Interviewer: What is the target?

Designer: A YcgJ family protein from Serratia, possibly just one domain of it. The site spans helices and loops, mixing hydrophobic and charged side chains.

Interviewer: The target sequence is: MSTRQWISRAGWRRGCLFFCVALGVTGAAAAANETALFFPDETPHVVCDATAGFCADAQGISFGLTALYLGAPAQDALLSRLAQAPMGALKRFTLSNGALCDSRLSACFTDASAQQRDVTLTRRLFGE

The starting binder, a nanobody, is: EVQLVESGGGLVQAGGSLRLSCVASGIILGNHATAWYRQPPGNERDWVATIFETKAVYADSVKGRFTVSRDNAKNTLYLQMNSLEPEDTATYYCWDMQKEIWGQGTLVTVSS

Folding the sequences together gives this model.
Amino acid sequence: MSTRQWISRAGWRRGCLFFCVALGVTGAAAAANETALFFPDETPHVVCDATAGFCADAQGISFGLTALYLGAPAQDALLSRLAQAPMGALKRFTLSNGALCDSRLSACFTDASAQQRDVTLTRRLFGE
Amino acid sequence: EVQLVESGGGLVQAGGSLRLSCVASGIILGNHATAWYRQPPGNERDWVATIFETKAVYADSVKGRFTVSRDNAKNTLYLQMNSLEPEDTATYYCWDMQKEIWGQGTLVTVSS
Repeated sequence: MSTRQWISRAGWRRGCLFFCVALGVTGAAAAANETALFFPDETPHVVCDATAGFCADAQGISFGLTALYLGAPAQDALLSRLAQAPMGALKRFTLSNGALCDSRLSACFTDASAQQRDVTLTRRLFGE
Repeated sequence: EVQLVESGGGLVQAGGSLRLSCVASGIILGNHATAWYRQPPGNERDWVATIFETKAVYADSVKGRFTVSRDNAKNTLYLQMNSLEPEDTATYYCWDMQKEIWGQGTLVTVSS
């Protein structure tokens, strides 16, 4: 008697009929989060985050790239927000998906604890 | 090497005007967000103004009296200070946000 064996080990083989109904909801949530970040095709090693309101490159947050890809109003808001920000404000930043990037380390991490490197984001932004 | 050198500080009477300069070497100021800060005697360093390209933002305490500008040909940041008050007495520093480098400072003393 092993309903547990089917579900845990053969979920893709035997669960394909069950599985069709549950996927739609999860997929939609994931897609919504991914649209907050984009990587301009014309400019390698740049990340833009429309929700966080900035673009960054390997040198950190860029007011110029923010204007280029997110528009002049986004640049104006960013300048006002960071005008008196503490040391490192352009170099160490958090993206709307929760990732933390640090240009001084040439690395991005999956969250603010900086315990686990985000290999894909690090490669895309810093080219490692 | 990257250097920022402030000048133009001195003693001035309340109500007077003064223009500070910050000359940069080793970087091109026009490509950076740059700022003026000030440190009153015995106090912490306070933000004064930040400029990127032609856009500037100011602390409320100096808005309308101080103007930041940049001359890209001279690679120099300016702070025009008008209607000076004794509370403006401080050492003034320029700051490059991208390189995170301070100048040495220039002292402004505003007497009553």

Numbering runs sequentially along each chain. What is the evidence?

Designer: Every structure and outcome here is computed, with no measured affinity behind it.

Interviewer: The first mutant is Phe52Leu + Val57Thr, in the binder's CDR2 loop. Phe52 rests against target Phe63, Gln75 and Leu79, and Val57 against target Ala83. Does predicted binding get worse or better?

Designer: Worse, most likely. Leu52 keeps those neighbours, but Thr57 only grazes Ala83. Losing the aromatic ring or adding polarity could be responsible.

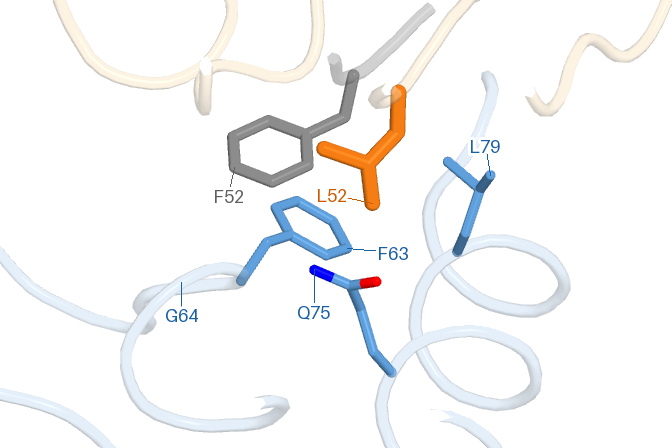
Phe52Leu beside target Phe63, Gln75 and Leu79, with the old side chain gray, the new one orange and target residues blue. Each close-up shows one of several predicted models, with close polar atoms joined by dashes; only those that persist from model to model count as bonds in the text.

Interviewer: In CDR3, Met97 touches target Leu82 and Leu90. Characterise the outcome of Met97His.

Designer: Greatly impaired binding is predicted. His97 reaches only Leu90. A rigid, polar ring probably suits these leucines less than flexible, oily methionine.

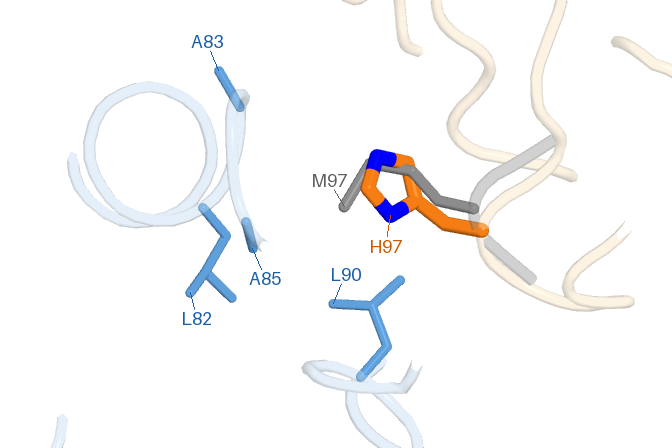
Met97His with target Leu82 and Leu90.

Interviewer: Also in CDR3, Glu100 touches target Met87, hydrogen-bonds to the Gly88 backbone and forms a salt bridge with Arg104. True or false: Glu100Asp weakens binding.

Designer: True, as modelled. The salt bridge survives but the hydrogen bond goes, suggesting aspartate is too short to serve both partners.

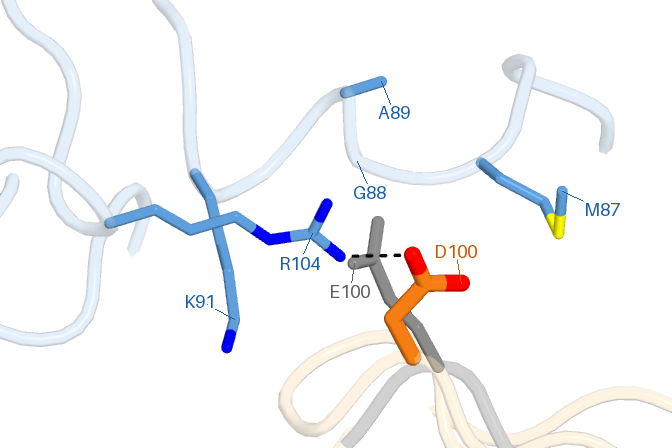
Glu100Asp with target Met87, Gly88 and Arg104.

Interviewer: Ala33, in CDR1, shares target Phe63 with the binder's Phe52. Could Ala33Lys + Phe52Gln cost some grip?

Designer: Yes, the predicted grip loosens sharply, and no reliable bound arrangement emerges. Charged and polar groups plausibly suit this hydrophobic patch poorly, though neither mutation is isolated.

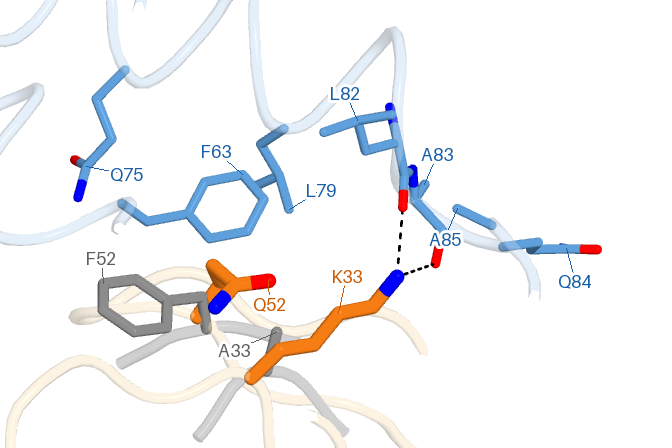
Ala33Lys + Phe52Gln with target Phe63, Gln75 and Leu79.

Interviewer: Does Glu100Trp, replacing the partner of target Gly88 and Arg104, make the binder stick better?

Designer: No, predicted binding is far worse, and the binder's placement is uncertain. Tryptophan cannot form the salt bridge, a likely cause.

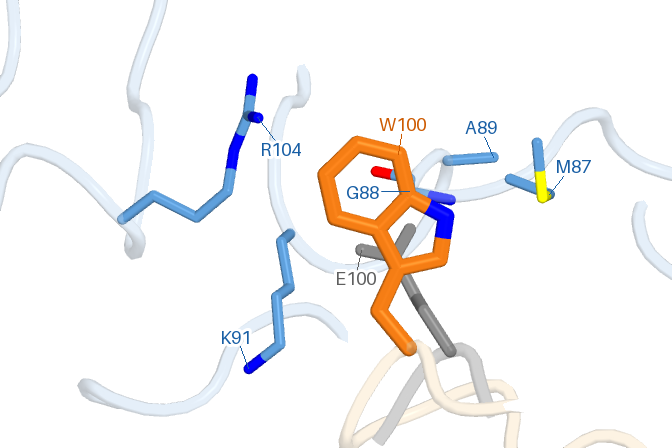
Glu100Trp with target Met87, Gly88 and Arg104.

Interviewer: Met97Val + Gln98Gly changes the contact with target Leu82 and Leu90, and the residue whose backbone hydrogen-bonds to target Lys91. Stronger or weaker?

Designer: Predicted to be much weaker, without a trustworthy complex to inspect. Valine may lack reach, or glycine may slacken the loop.

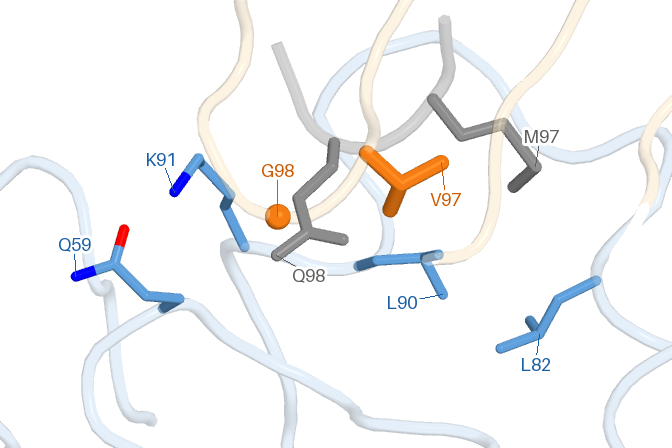
Met97Val + Gln98Gly with target Leu82, Leu90 and Lys91.

Interviewer: In CDR2, Lys55 forms a salt bridge with target Asp76, while Val57 meets target Ala83. Is Lys55Met + Val57Tyr worse or better?

Designer: Much worse, most likely. Met55 touches Asp76 and Leu79, while Tyr57 hydrogen-bonds to Asp76 and lies along Leu79, Ser80 and Ala83. The added contacts may not repay the lost charge pair, or tyrosine may be too bulky.

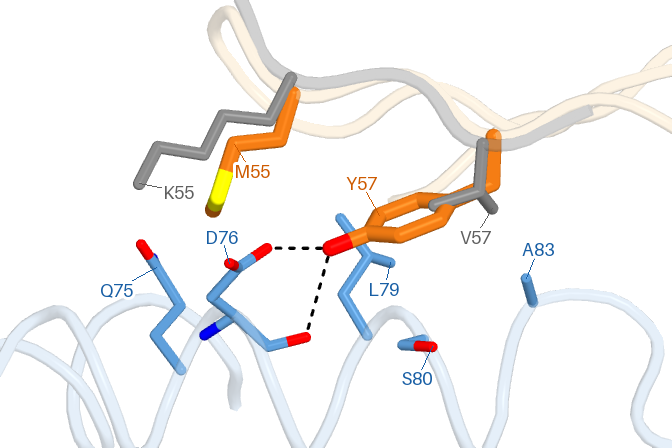
Lys55Met + Val57Tyr with target Asp76, Leu79, Ser80 and Ala83.

Interviewer: How would you characterise Met97Ile, again at target Leu82 and Leu90?

Designer: Severely impaired in the prediction, with no dependable binding position. Isoleucine is hydrophobic too, so methionine's long, unbranched shape seems to matter.

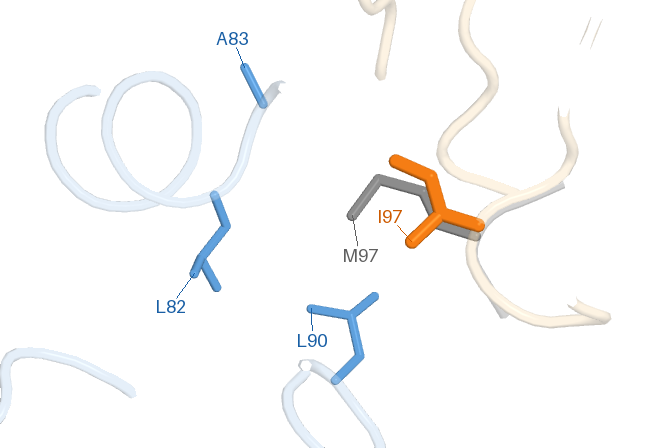
Met97Ile with target Leu82, Ala83 and Leu90.

Interviewer: Ala33Val + Phe52Tyr alters both residues that meet target Phe63. True or false: it binds more weakly.

Designer: False, it is predicted to bind more strongly and becomes the best design so far. Val33 still meets Phe63. Tyr52 keeps the ring's contacts and adds a hydrogen bond to the target's Gly64 backbone. That bond may help, as may valine's extra bulk.

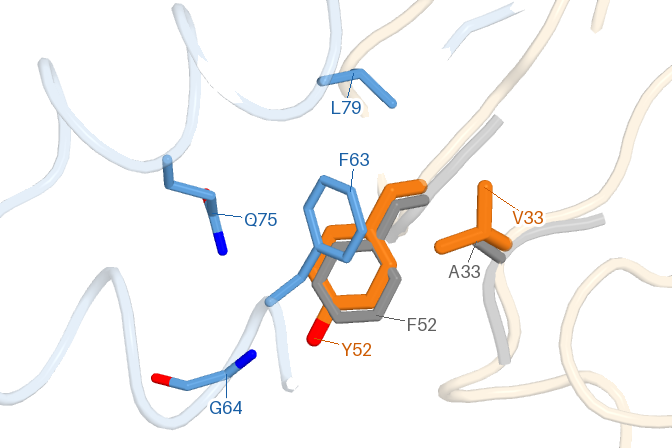
Ala33Val + Phe52Tyr with target Phe63, Gly64, Gln75 and Leu79.

Interviewer: In that design, Gln98 lies against target Leu90. Could adding Gln98Trp loosen the grip?

Designer: Yes, it is expected to loosen. Trp98 trades Leu90 for target Gln59 and a backbone hydrogen bond to Lys91. The large ring may fit poorly beside Leu90.

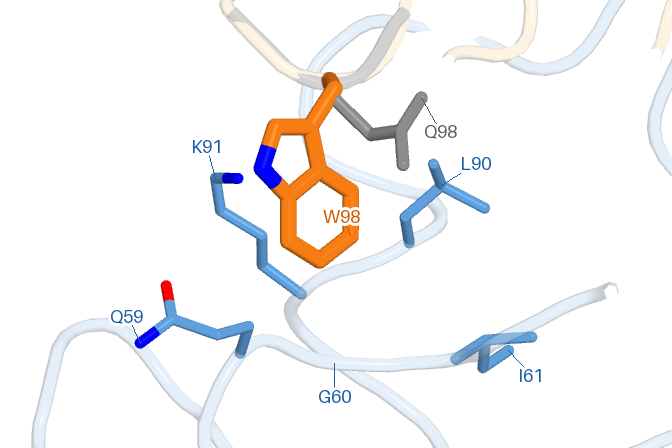
Gln98Trp with target Gln59, Leu90 and Lys91.

Interviewer: Does Tyr52His, replacing the ring that bonds to target Gly64, help the binder stick?

Designer: No, modelled binding worsens. Histidine still touches target Phe63, Gln75 and Leu79 but loses the hydrogen bond, which suggests tyrosine's hydroxyl is useful.

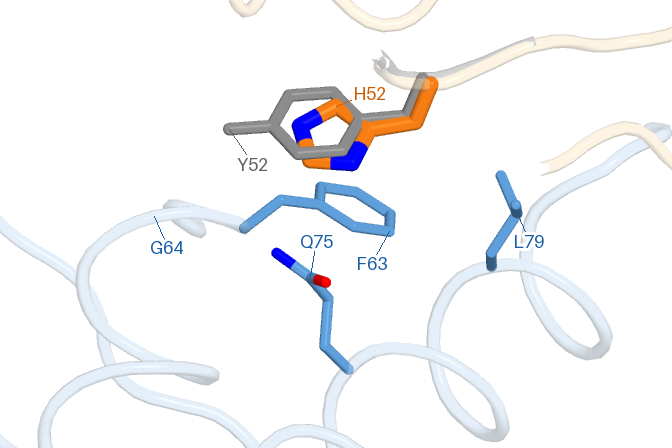
Tyr52His with target Phe63, Gly64, Gln75 and Leu79.

Interviewer: Glu100 still engages target Met87, Gly88 and Arg104. Does Glu100Trp strengthen or weaken the best design so far?

Designer: It is predicted to weaken it greatly. Tryptophan touches all three, but makes neither the hydrogen bond nor the salt bridge. Mere contact appears a poor substitute.

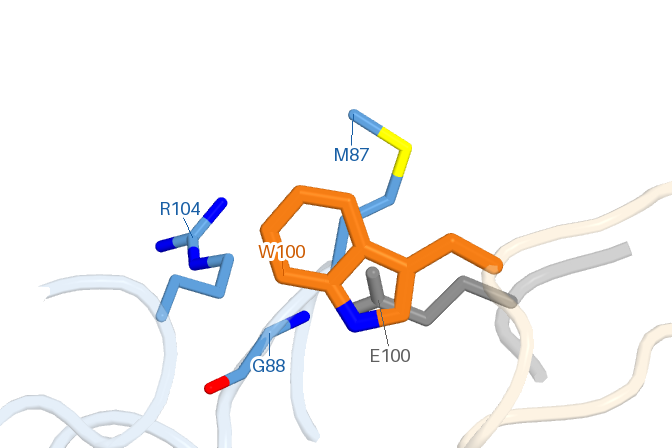
Glu100Trp beside target Met87, Gly88 and Arg104.

Interviewer: Val57 now touches target Leu79 and Ala83, and Gln98 target Leu90. Worse or better with Val57Leu + Gln98Thr?

Designer: Worse, by the prediction. Leu57 gains no new neighbours, and Thr98 only brushes target Leu90 and Lys91. Either mutation could be the cause.

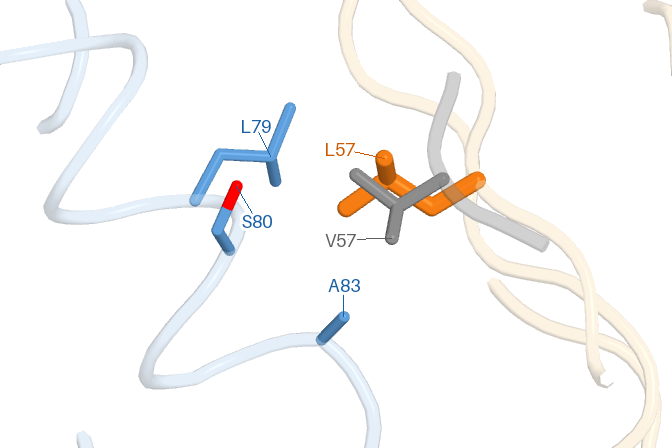
Val57Leu with target Leu79, Ser80 and Ala83.

Interviewer: Characterise Val57Asp, at that same Leu79 and Ala83 patch of the target.

Designer: Heavily impaired binding is expected. Asp57 keeps Ala83 but loses Leu79. A charge against this nonpolar surface probably sheds water without gaining a partner.

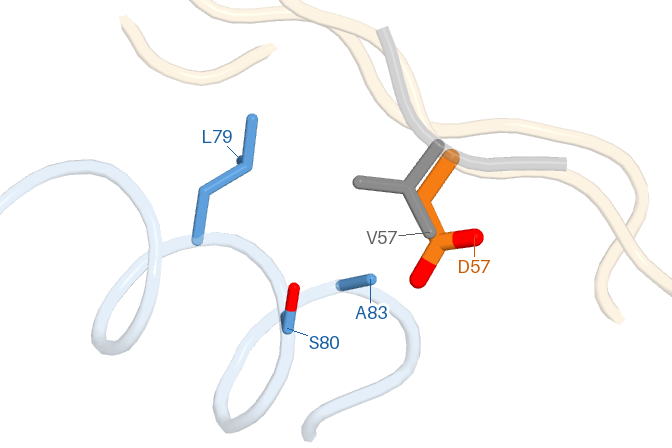
Val57Asp with target Leu79, Ser80 and Ala83.

Interviewer: True or false: Tyr52Arg, replacing the ring among target Phe63, Gly64, Gln75 and Leu79, makes a weaker binder.

Designer: True, far weaker as computed, and how it would sit is unclear. A flexible, charged chain presumably cannot stand in for the aromatic ring.

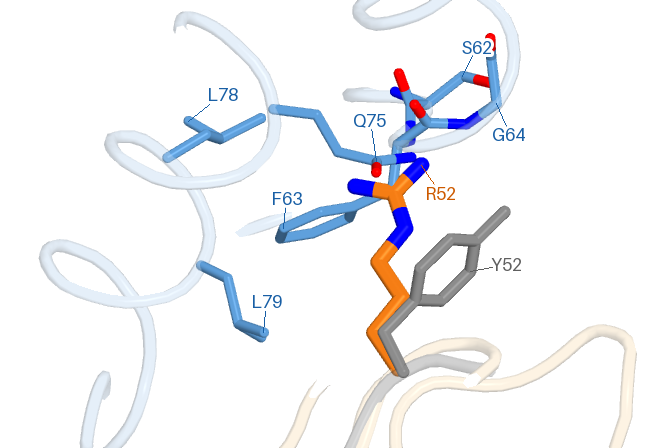
Tyr52Arg laid onto the earlier design's pose, with target Phe63, Gly64, Gln75 and Leu79.

Interviewer: Could Gln98Asn, shortening the side chain against target Leu90, cost some grip?

Designer: No, the predicted grip tightens, making this the best design so far. Asn98 touches the same leucine, so the contacts don't explain the gain.

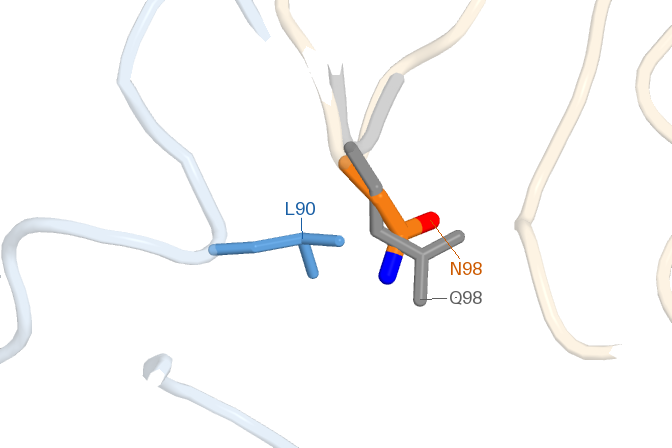
Gln98Asn with target Leu90.

Interviewer: Trp95, in CDR3, rests on target Met87. Does adding Trp95Met make the binder stick better?

Designer: Yes, predicted binding improves, and the mutation is kept. Met95 retains Met87, the binder's framework Trp102 now reaches it too, and binder Met97 gains target Ala85. The slimmer side chain may let its neighbours settle closer.

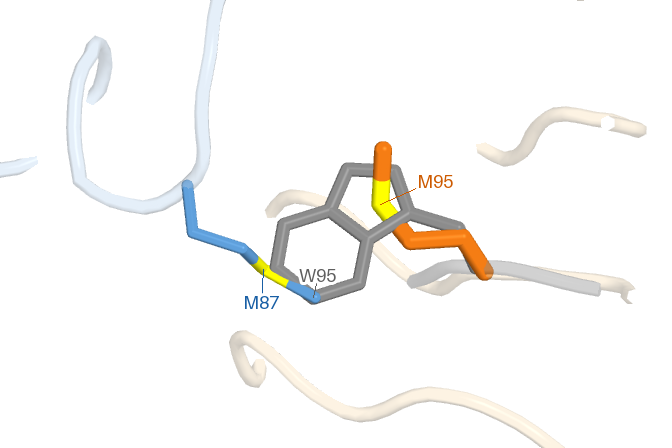
Trp95Met with target Met87.

Interviewer: Val33 now touches target Phe63 and Leu90. Does Val33Leu strengthen or weaken binding?

Designer: Neither; predicted binding stays about the same, so valine remains. Leucine meets the same residues, and its extra carbon seems to add little.

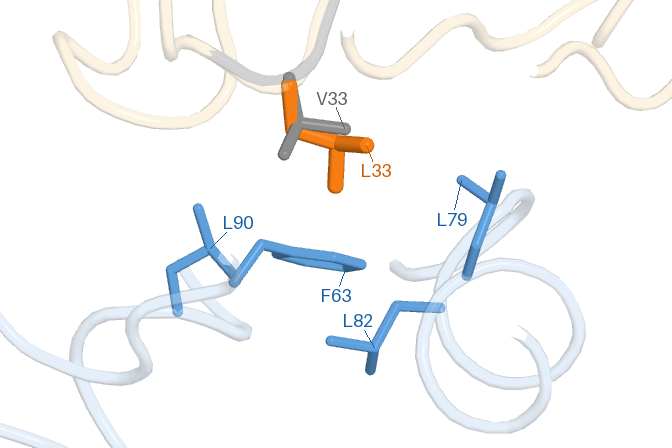
Val33Leu with target Phe63, Leu79, Leu82 and Leu90.

Interviewer: Which design is best overall?

Designer: The one carrying Ala33Val + Phe52Tyr + Trp95Met + Gln98Asn. It is predicted to bind far better than the start, with a confidently modelled interface.

Its sequence is: EVQLVESGGGLVQAGGSLRLSCVASGIILGNHVTAWYRQPPGNERDWVATIYETKAVYADSVKGRFTVSRDNAKNTLYLQMNSLEPEDTATYYCMDMNKEIWGQGTLVTVSS

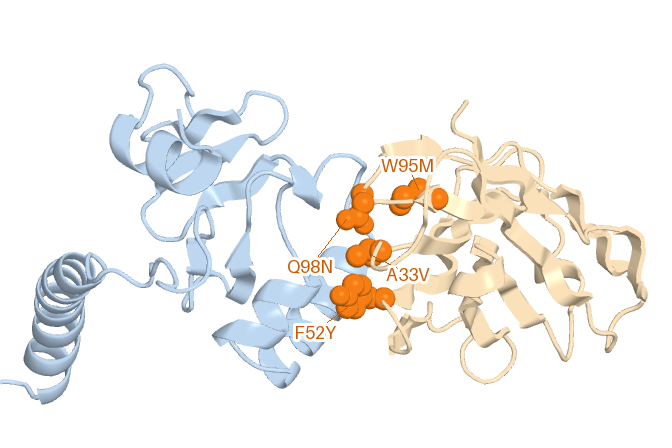
The final complex, with the target pale blue, the binder pale orange and side chains that differ from the start as orange spheres.

Interviewer: What does this target want from a binder?

Designer: The predictions favor hydrophobic contact with well-placed polar anchors. Around target Phe63, they favor valine or leucine at binder position 33 and tyrosine at 52, whose hydroxyl reaches Gly64. Methionines suit 95 and 97, facing target Met87 and Leu90, and valine suits 57, over target Ala83. Asparagine is preferred at 98 for reasons that remain unclear.

They also favor keeping binder Glu100, which reaches both target Gly88 and Arg104, and probably Lys55 opposite target Asp76, though it is never changed alone. Binder Trp47 and Thr50 hydrogen-bond to the target's Ala83 backbone, but neither is varied.

They count against charged replacements at binder positions 52 and 57, branched or ring side chains at 97, tryptophan at 98, and shortening Glu100 or trading its charge for bulk.